# Designing a helical minibinder against RsfS

A binder at this site on the ribosomal silencing factor RsfS, from Opitutae, faces a mixed chemical surface. Greasy strand and helix side chains lie beside loops rich in serines, acids and exposed backbone. The problem is to cover the nonpolar parts while giving polar groups partners as good as the water they lose. All structures and binding effects here, however plausible, are computed predictions rather than measurements.

Target sequence: MKAKAPKKTSAVRKAKAPARVAAPADKPTEKLIKLIVQALDSKKAEDLRVLDVSKLSSITDYLVLATGTSEPHLRALRIELERVLDDQQARILAVDTTKGSGWTVVDAFEVMVHLFTPENRDKYRMELLWRDAVALPLAKILK

Starting binder: QKSVFERALRDVRRLQDYFIEFLDENGDDEDAAEDFLKFFLRMLPIILRRAPYMYRRRRRRRRRRRRRRRR

Co-folded model of the target and the binder:
Amino acid sequence: MKAKAPKKTSAVRKAKAPARVAAPADKPTEKLIKLIVQALDSKKAEDLRVLDVSKLSSITDYLVLATGTSEPHLRALRIELERVLDDQQARILAVDTTKGSGWTVVDAFEVMVHLFTPENRDKYRMELLWRDAVALPLAKILK
Amino acid sequence: QKSVFERALRDVRRLQDYFIEFLDENGDDEDAAEDFLKFFLRMLPIILRRAPYMYRRRRRRRRRRRRRRRR
Repeated sequence: MKAKAPKKTSAVRKAKAPARVAAPADKPTEKLIKLIVQALDSKKAEDLRVLDVSKLSSITDYLVLATGTSEPHLRALRIELERVLDDQQARILAVDTTKGSGWTVVDAFEVMVHLFTPENRDKYRMELLWRDAVALPLAKILK
Repeated sequence: QKSVFERALRDVRRLQDYFIEFLDENGDDEDAAEDFLKFFLRMLPIILRRAPYMYRRRRRRRRRRRRRRRR
């Protein structure tokens, strides 16, 4: 028998989900997020999410999560990301790929991109690791 | 000013807490636990690789109030 901590108890005074409030990114970071999201969208990535972790994480400010349908699709997404980032002279710290893993990471400093196959996206549910993060509305990013 | 190591450990502790939470919810499922261990082991080096860059990632920490004040 597992007693899940009664999450509601310790969070009662922080209230239930106030209106979503994302601190504005500085303009270069906002441009970087848009560039990345547009590239992924243009190559048909699914289930795109952008999480503001700037108050939660010490290693990055924004997480971009996306799903590709297969290993070749993840590769195509990564290649397009590298292309658009290089074209705009954005620094890439690392690209982490492991053949067959279904998980690719493109680390662009202020923004870190995680690409998953559908199985890994559902299995790991990285959004829950950062469940207290504010999600940015994609409609505003893609318009 | 906190040490850079304390800052890096924040992300490691968050990852650890998530892993423990997963085990509490799924500990009877050996396959799920093994898969989640793979996730943890993949995330840990990603976090640790960033430690040297935390000093240099000043990011021009613009407090919201400071940006307003620049007017």

The binder presents two helices to the target. Each round changes the parent sequence, meaning the best binder so far, and is judged against it.

## Round 1: position 42

Changing R to H at position 42 is predicted to leave the stability of the complex about the same. From the binder's second helix, arginine hydrogen bonds to the target's S101 and the backbone of D96 and W103, and rests against W103. Histidine keeps only the W103 packing, in a shifted pose that brings binder F39 onto target L129. Those hydrogen bonds therefore seem dispensable. The parent sequence stays.

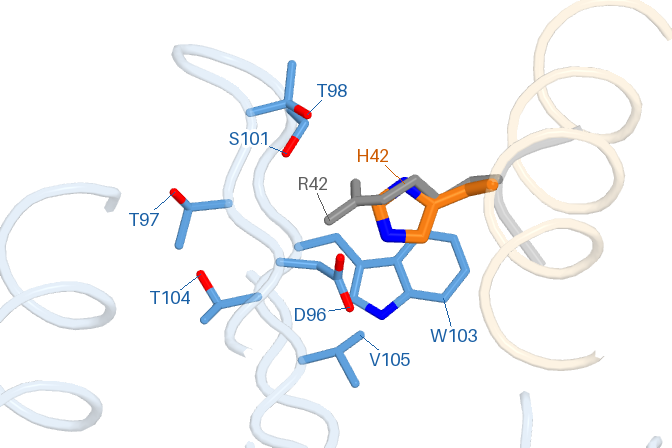
R to H at position 42 near target D96, S101 and W103, with the old side chain gray, the new one orange and target residues blue. Here and below, any dashes link polar atoms that lie close in one sampled model; the description keeps to bonds found in a majority of the models.

## Round 2: position 15

L to A at position 15 makes no appreciable difference to predicted stability. Both side chains, on the first helix, only graze the target's L129, so trimming the leucine probably sacrifices little buried surface. The parent sequence keeps leucine.

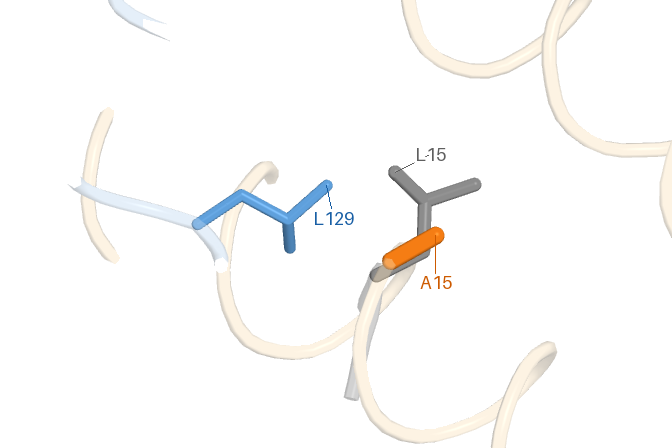
L to A at position 15, beside target L129.

## Round 3: position 11

D to S at position 11 is predicted to destabilize the complex. This first-helix aspartate lies against the target's S57, S58 and I59, hydrogen bonding to S57 and the S58 backbone. Serine bonds only to S58, the pose shifts, and binder R42 loses its bond to target S101. A lone hydroxyl seems a poor substitute for a carboxylate that can accept hydrogen bonds from several directions, and the change is dropped.

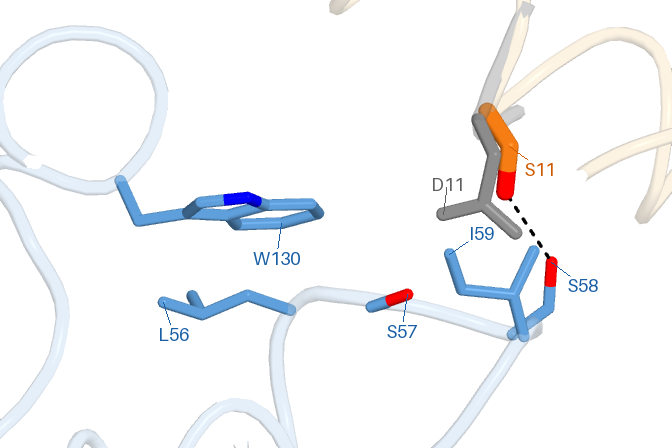
D to S at position 11, with target S57, S58 and I59.

## Round 4: positions 7 and 24

With R to E at position 7 and D to E at position 24, predicted stability is essentially unchanged. Binder residue 7 meets target S58 through a backbone hydrogen bond that survives the charge reversal, while residue 24 has no lasting target contact in either form. Neither side chain appears important to the interface, and neither change is kept.

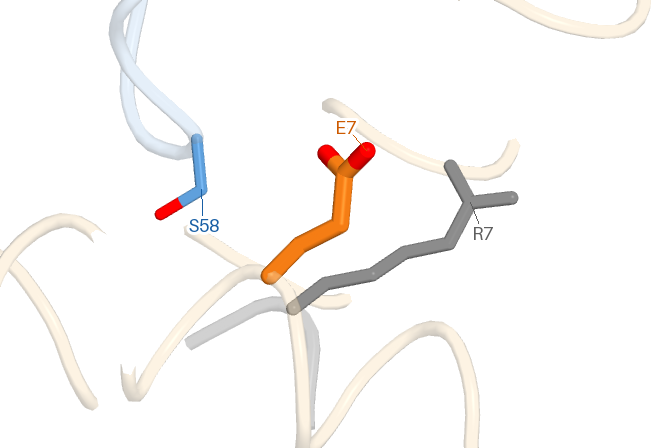
R to E at position 7, beside target S58.

## Round 5: positions 21 and 47

Together, E to D at position 21 and I to N at position 47 are predicted to destabilize the complex severely. In the parent sequence, E21 forms a salt bridge with target R131, and I47 sits against target I59. The variant has no reliable pose. A shorter acid may fall short of the arginine, and an amide may suit a greasy contact badly, but the effects cannot be separated. Both changes are discarded.

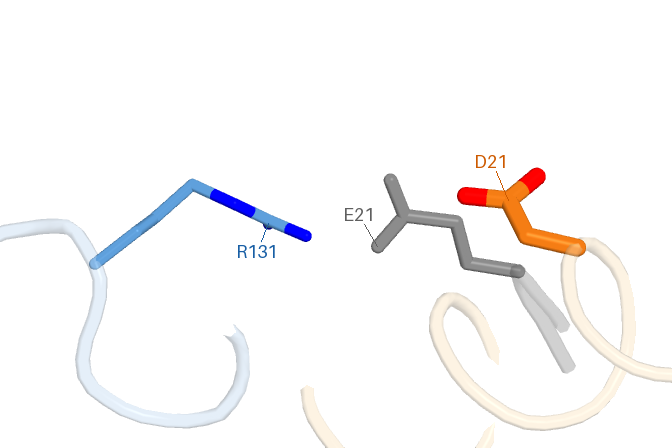
E to D at position 21 near target R131, with the variant laid onto the parent's pose.

## Round 6: positions 11 and 35

D to N at position 11, paired with D to Y at position 35, is predicted to destabilize the complex greatly. The pair removes the charge facing the target's S57 and S58, along with the salt bridge from binder D35 to target K123. No dependable binding arrangement emerges, so either loss, or the bulk of tyrosine, could be responsible. Both aspartates stay.

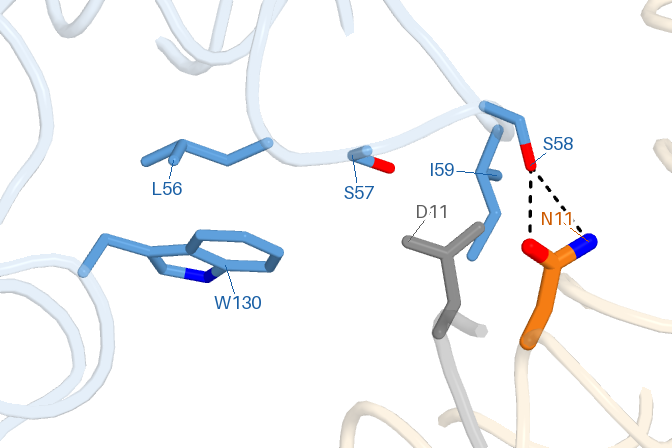
D to N at position 11, with target S57, S58 and I59.

## Round 7: positions 11 and 46

The combination of D to L at position 11 and I to V at position 46 is predicted to destabilize the complex. Leucine touches target I59, but its side chain cannot hydrogen bond to the serines. Valine preserves the packing of binder residue 46 against the target's V105 and M112. Given round 3, position 11 is the likelier cause, though valine is not tested alone. Neither is retained.

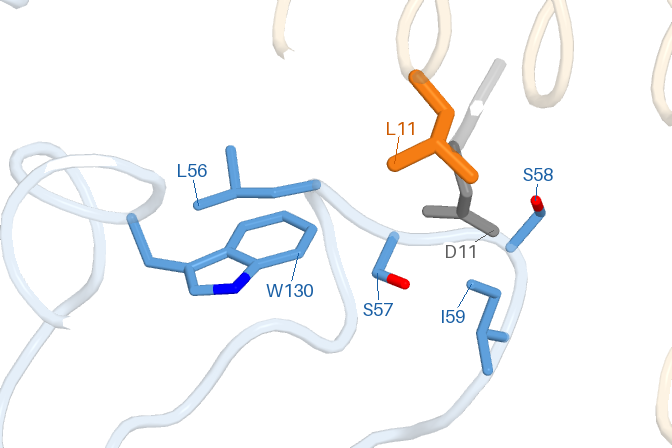
D to L at position 11, with target S57, S58 and I59.

## Round 8: positions 36 and 50

F to H at position 36 and R to K at position 50 are together predicted to stabilize the complex. Binder residue 36 stays peripheral, brushing target Y124 and now K123. Lysine retains arginine's salt bridge to target D107, its hydrogen bonds to the I59 and F109 backbone, and its packing against I59, L93 and F109. It also nestles against D107.

The pose shifts, bringing binder L15 and F39 onto target L129, while binder R42 replaces R49 as the salt-bridge partner of target D96. A compact ammonium group may fit the D107 pocket better than a broad guanidinium, but neither change can take sole credit. This variant becomes the parent sequence.

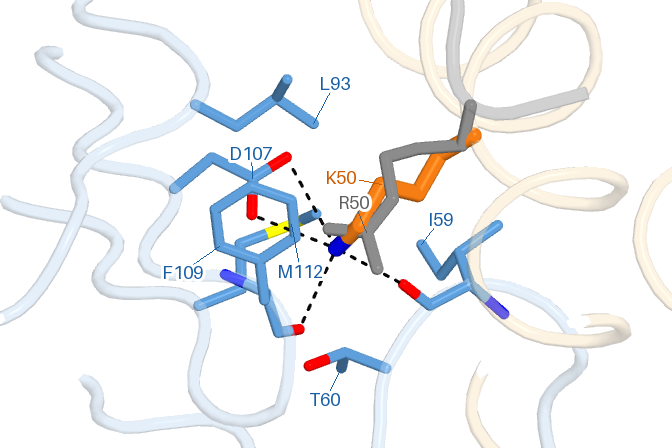
R to K at position 50, among target I59, L93, D107 and F109.

## Round 9: positions 42 and 47

Making R to S at position 42 alongside I to F at position 47 is predicted to destabilize the complex. Serine gives up arginine's polar contacts but still touches target W103, and phenylalanine still meets target I59. Elsewhere, binder F39 loses target M126 and L129, and binder I46 loses M112. The larger ring may disturb neighbouring packing, or serine may cover too little of W103. The parent sequence stands.

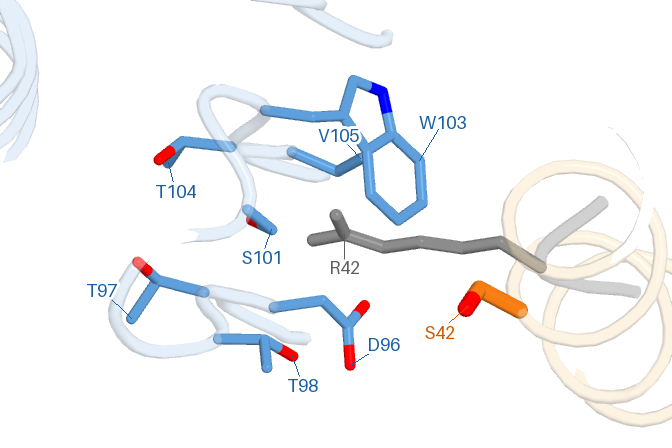
R to S at position 42, near target D96, S101 and W103.

## Round 10: positions 28 and 50

D to P at position 28 with K to R at position 50 is predicted to destabilize the complex. Residue 28, in a binder loop, has no persistent target contact either way. Arginine keeps the bridge to target D107 and the backbone bonds, but packs against M112 in place of D107. This echoes round 8 in suggesting a preference for lysine, although proline could also strain the loop. The pair is set aside.

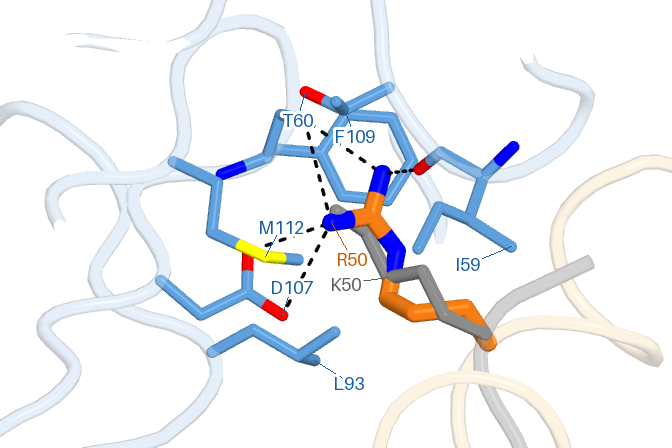
K to R at position 50, among target I59, D107, F109 and M112.

## Round 11: positions 7 and 50

Introducing R to F at position 7 and K to E at position 50 is predicted to destabilize the complex. Phenylalanine gains contact with target S58. Glutamate loses the bonds to the target's I59 and F109 backbone and puts a negative charge beside D107, which now pairs with binder R49. Repulsion and the missing hydrogen-bond donor are the probable causes, since position 7 tolerated a change earlier. K50 and R7 remain.

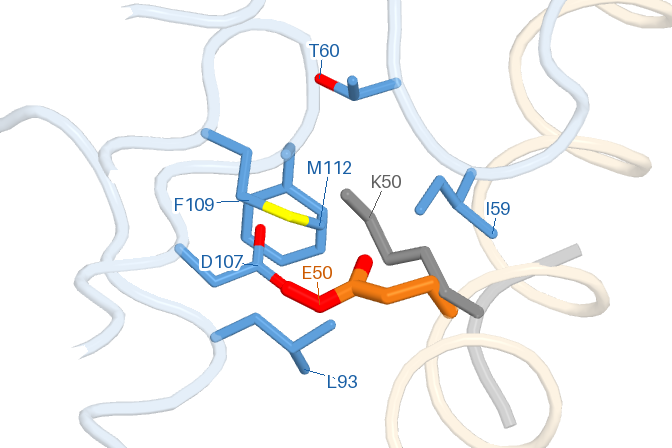
K to E at position 50, among target I59, L93, D107 and F109.

## Round 12: position 10

Predicted stability holds steady after R to K at position 10. Neither side chain engages the target consistently, and the positive charge is conserved, so there is little to gain or lose. The parent sequence keeps arginine.

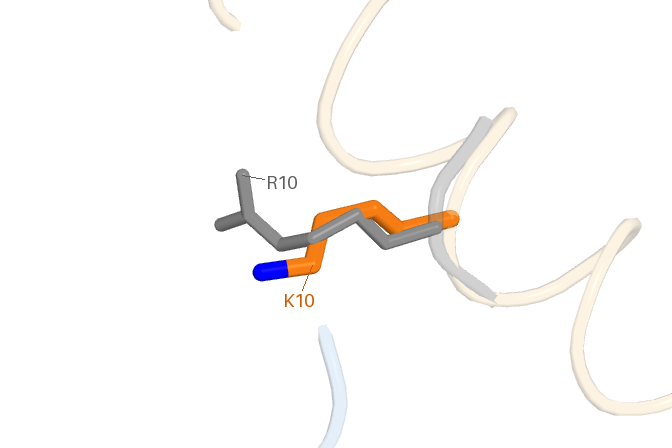
R to K at position 10, with no target residue close enough to draw.

## Round 13: position 11

On its own, D to T at position 11 is predicted to destabilize the complex. Threonine hydrogen bonds to target S58, including its backbone, but loses the bond to S57 and the close fit against both serines. As with serine, a neutral hydroxyl apparently cannot engage this loop as fully as a carboxylate. D11 stays.

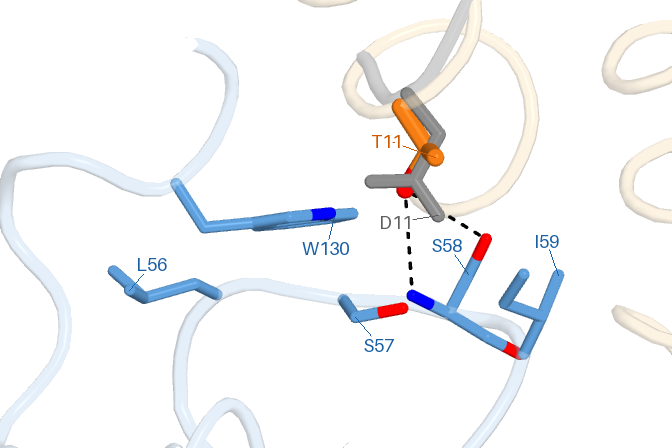
D to T at position 11, with target S57, S58 and I59.

## Round 14: position 42

R to N at position 42 is predicted to stabilize the complex. Asparagine keeps the packing against target W103, while giving up arginine's hydrogen bonds and its salt bridge to D96. Binder R49 takes over that bridge, M43 settles against target H114, and R7 regains its backbone bond to target S58.

Since histidine and serine also keep only W103 contact, shedding arginine is not a sufficient explanation. Asparagine may be a particularly suitable size, but the contacts do not settle this. N42 joins the parent sequence.

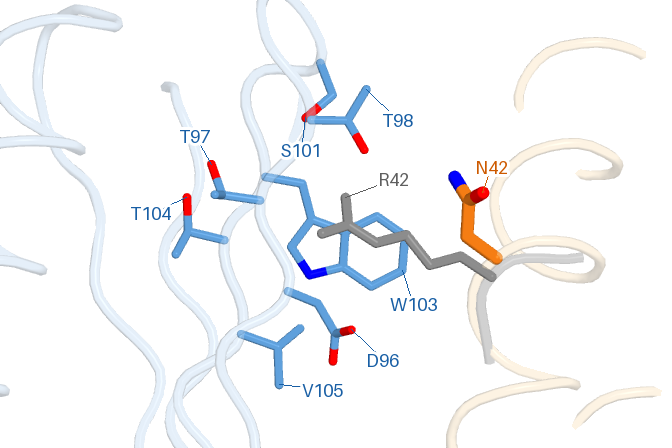
R to N at position 42, near target D96, S101 and W103.

## Round 15: positions 18 and 19

Y to H at position 18, combined with F to Y at position 19, is predicted to destabilize the complex. Binder Y18 hydrogen bonds to the backbone of target Y124 and R125 and lies against L128 and L129. Histidine touches R125 but loses that backbone bond and the L128 packing, and binder R14 loses its bridge to target D132. Residue 19 makes no sustained target contact, so the shorter ring at 18 is the more likely cause. Neither change carries forward.

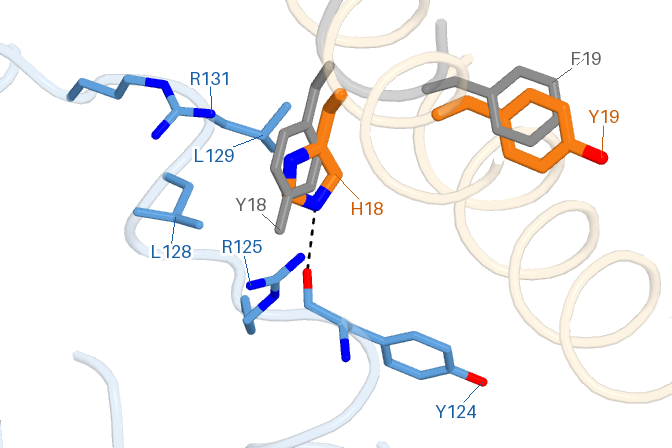
Y to H at position 18 and F to Y at position 19, near target Y124, R125, L128 and L129.

## Round 16: position 10

In the present parent sequence, R to K at position 10 is predicted to neither stabilize nor destabilize the complex appreciably. Arginine now hydrogen bonds to the backbone of target L56, whereas lysine merely skims K55 and L56. That bond seems to be worth little, and R10 is left in place.

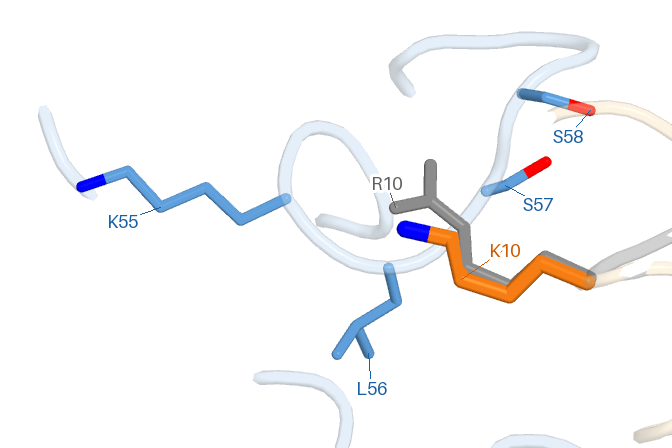
R to K at position 10, near target K55 and L56.

## Round 17: position 46

I to G at position 46 is predicted to destabilize the complex drastically. Isoleucine rests on target M112, and with glycine the binder has no trustworthy pose. Removing the side chain probably leaves a gap in the nonpolar interface, and glycine's flexibility may also weaken the second helix. I46 is retained.

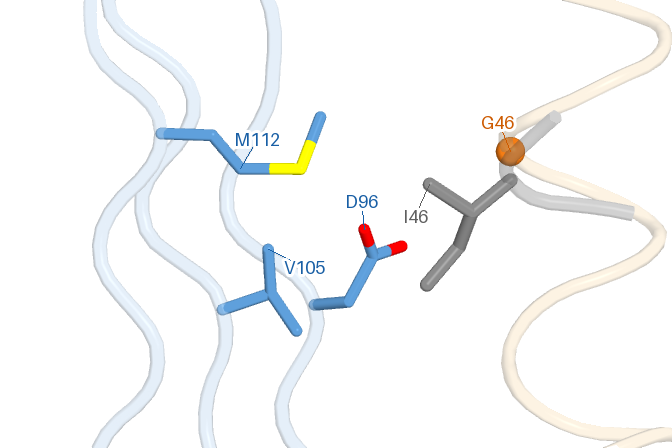
I to G at position 46 near target D96, V105 and M112, with the variant laid onto the parent's pose.

## What the predictions favor

The best design is the round 14 variant, carrying F to H at position 36, R to N at position 42 and R to K at position 50. Its interface is modelled with confidence, and its complex is predicted to be far more stable than the starting one.

Final binder: QKSVFERALRDVRRLQDYFIEFLDENGDDEDAAEDHLKFFLNMLPIILRKAPYMYRRRRRRRRRRRRRRRR

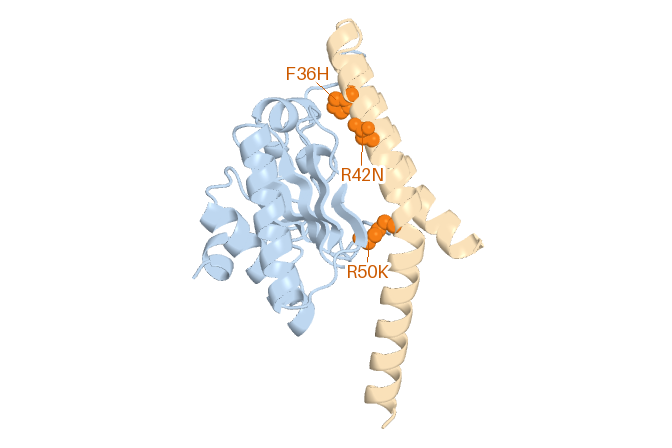
The final complex, with the target pale blue, the binder pale orange and side chains that differ from the start as orange spheres.

On the first helix, the predictions favor aspartate at position 11, facing the target's S57 and S58. They also appear to favor tyrosine at 18, spanning the target's L128, L129 and nearby backbone. Binder R14, E21 and, on the second helix, D35 pair with target D132, R131 and K123 respectively, though their individual worth is untested.

Along the second helix, binder F39, M43, I46 and I47 cover the nonpolar surface formed by the target's W103, M126, M112 and I59. Position 42 does best with asparagine against target W103. Position 50 appears to need a positive hydrogen-bond donor for target D107 and the neighbouring backbone, probably lysine in preference to arginine.

Binder positions 7, 10, 15 and 24 tolerate some variation. The predictions argue against serine or threonine at 11 and glycine at 46 and, less directly, against an acid at 50, histidine at 18, or replacing the isoleucine at 47.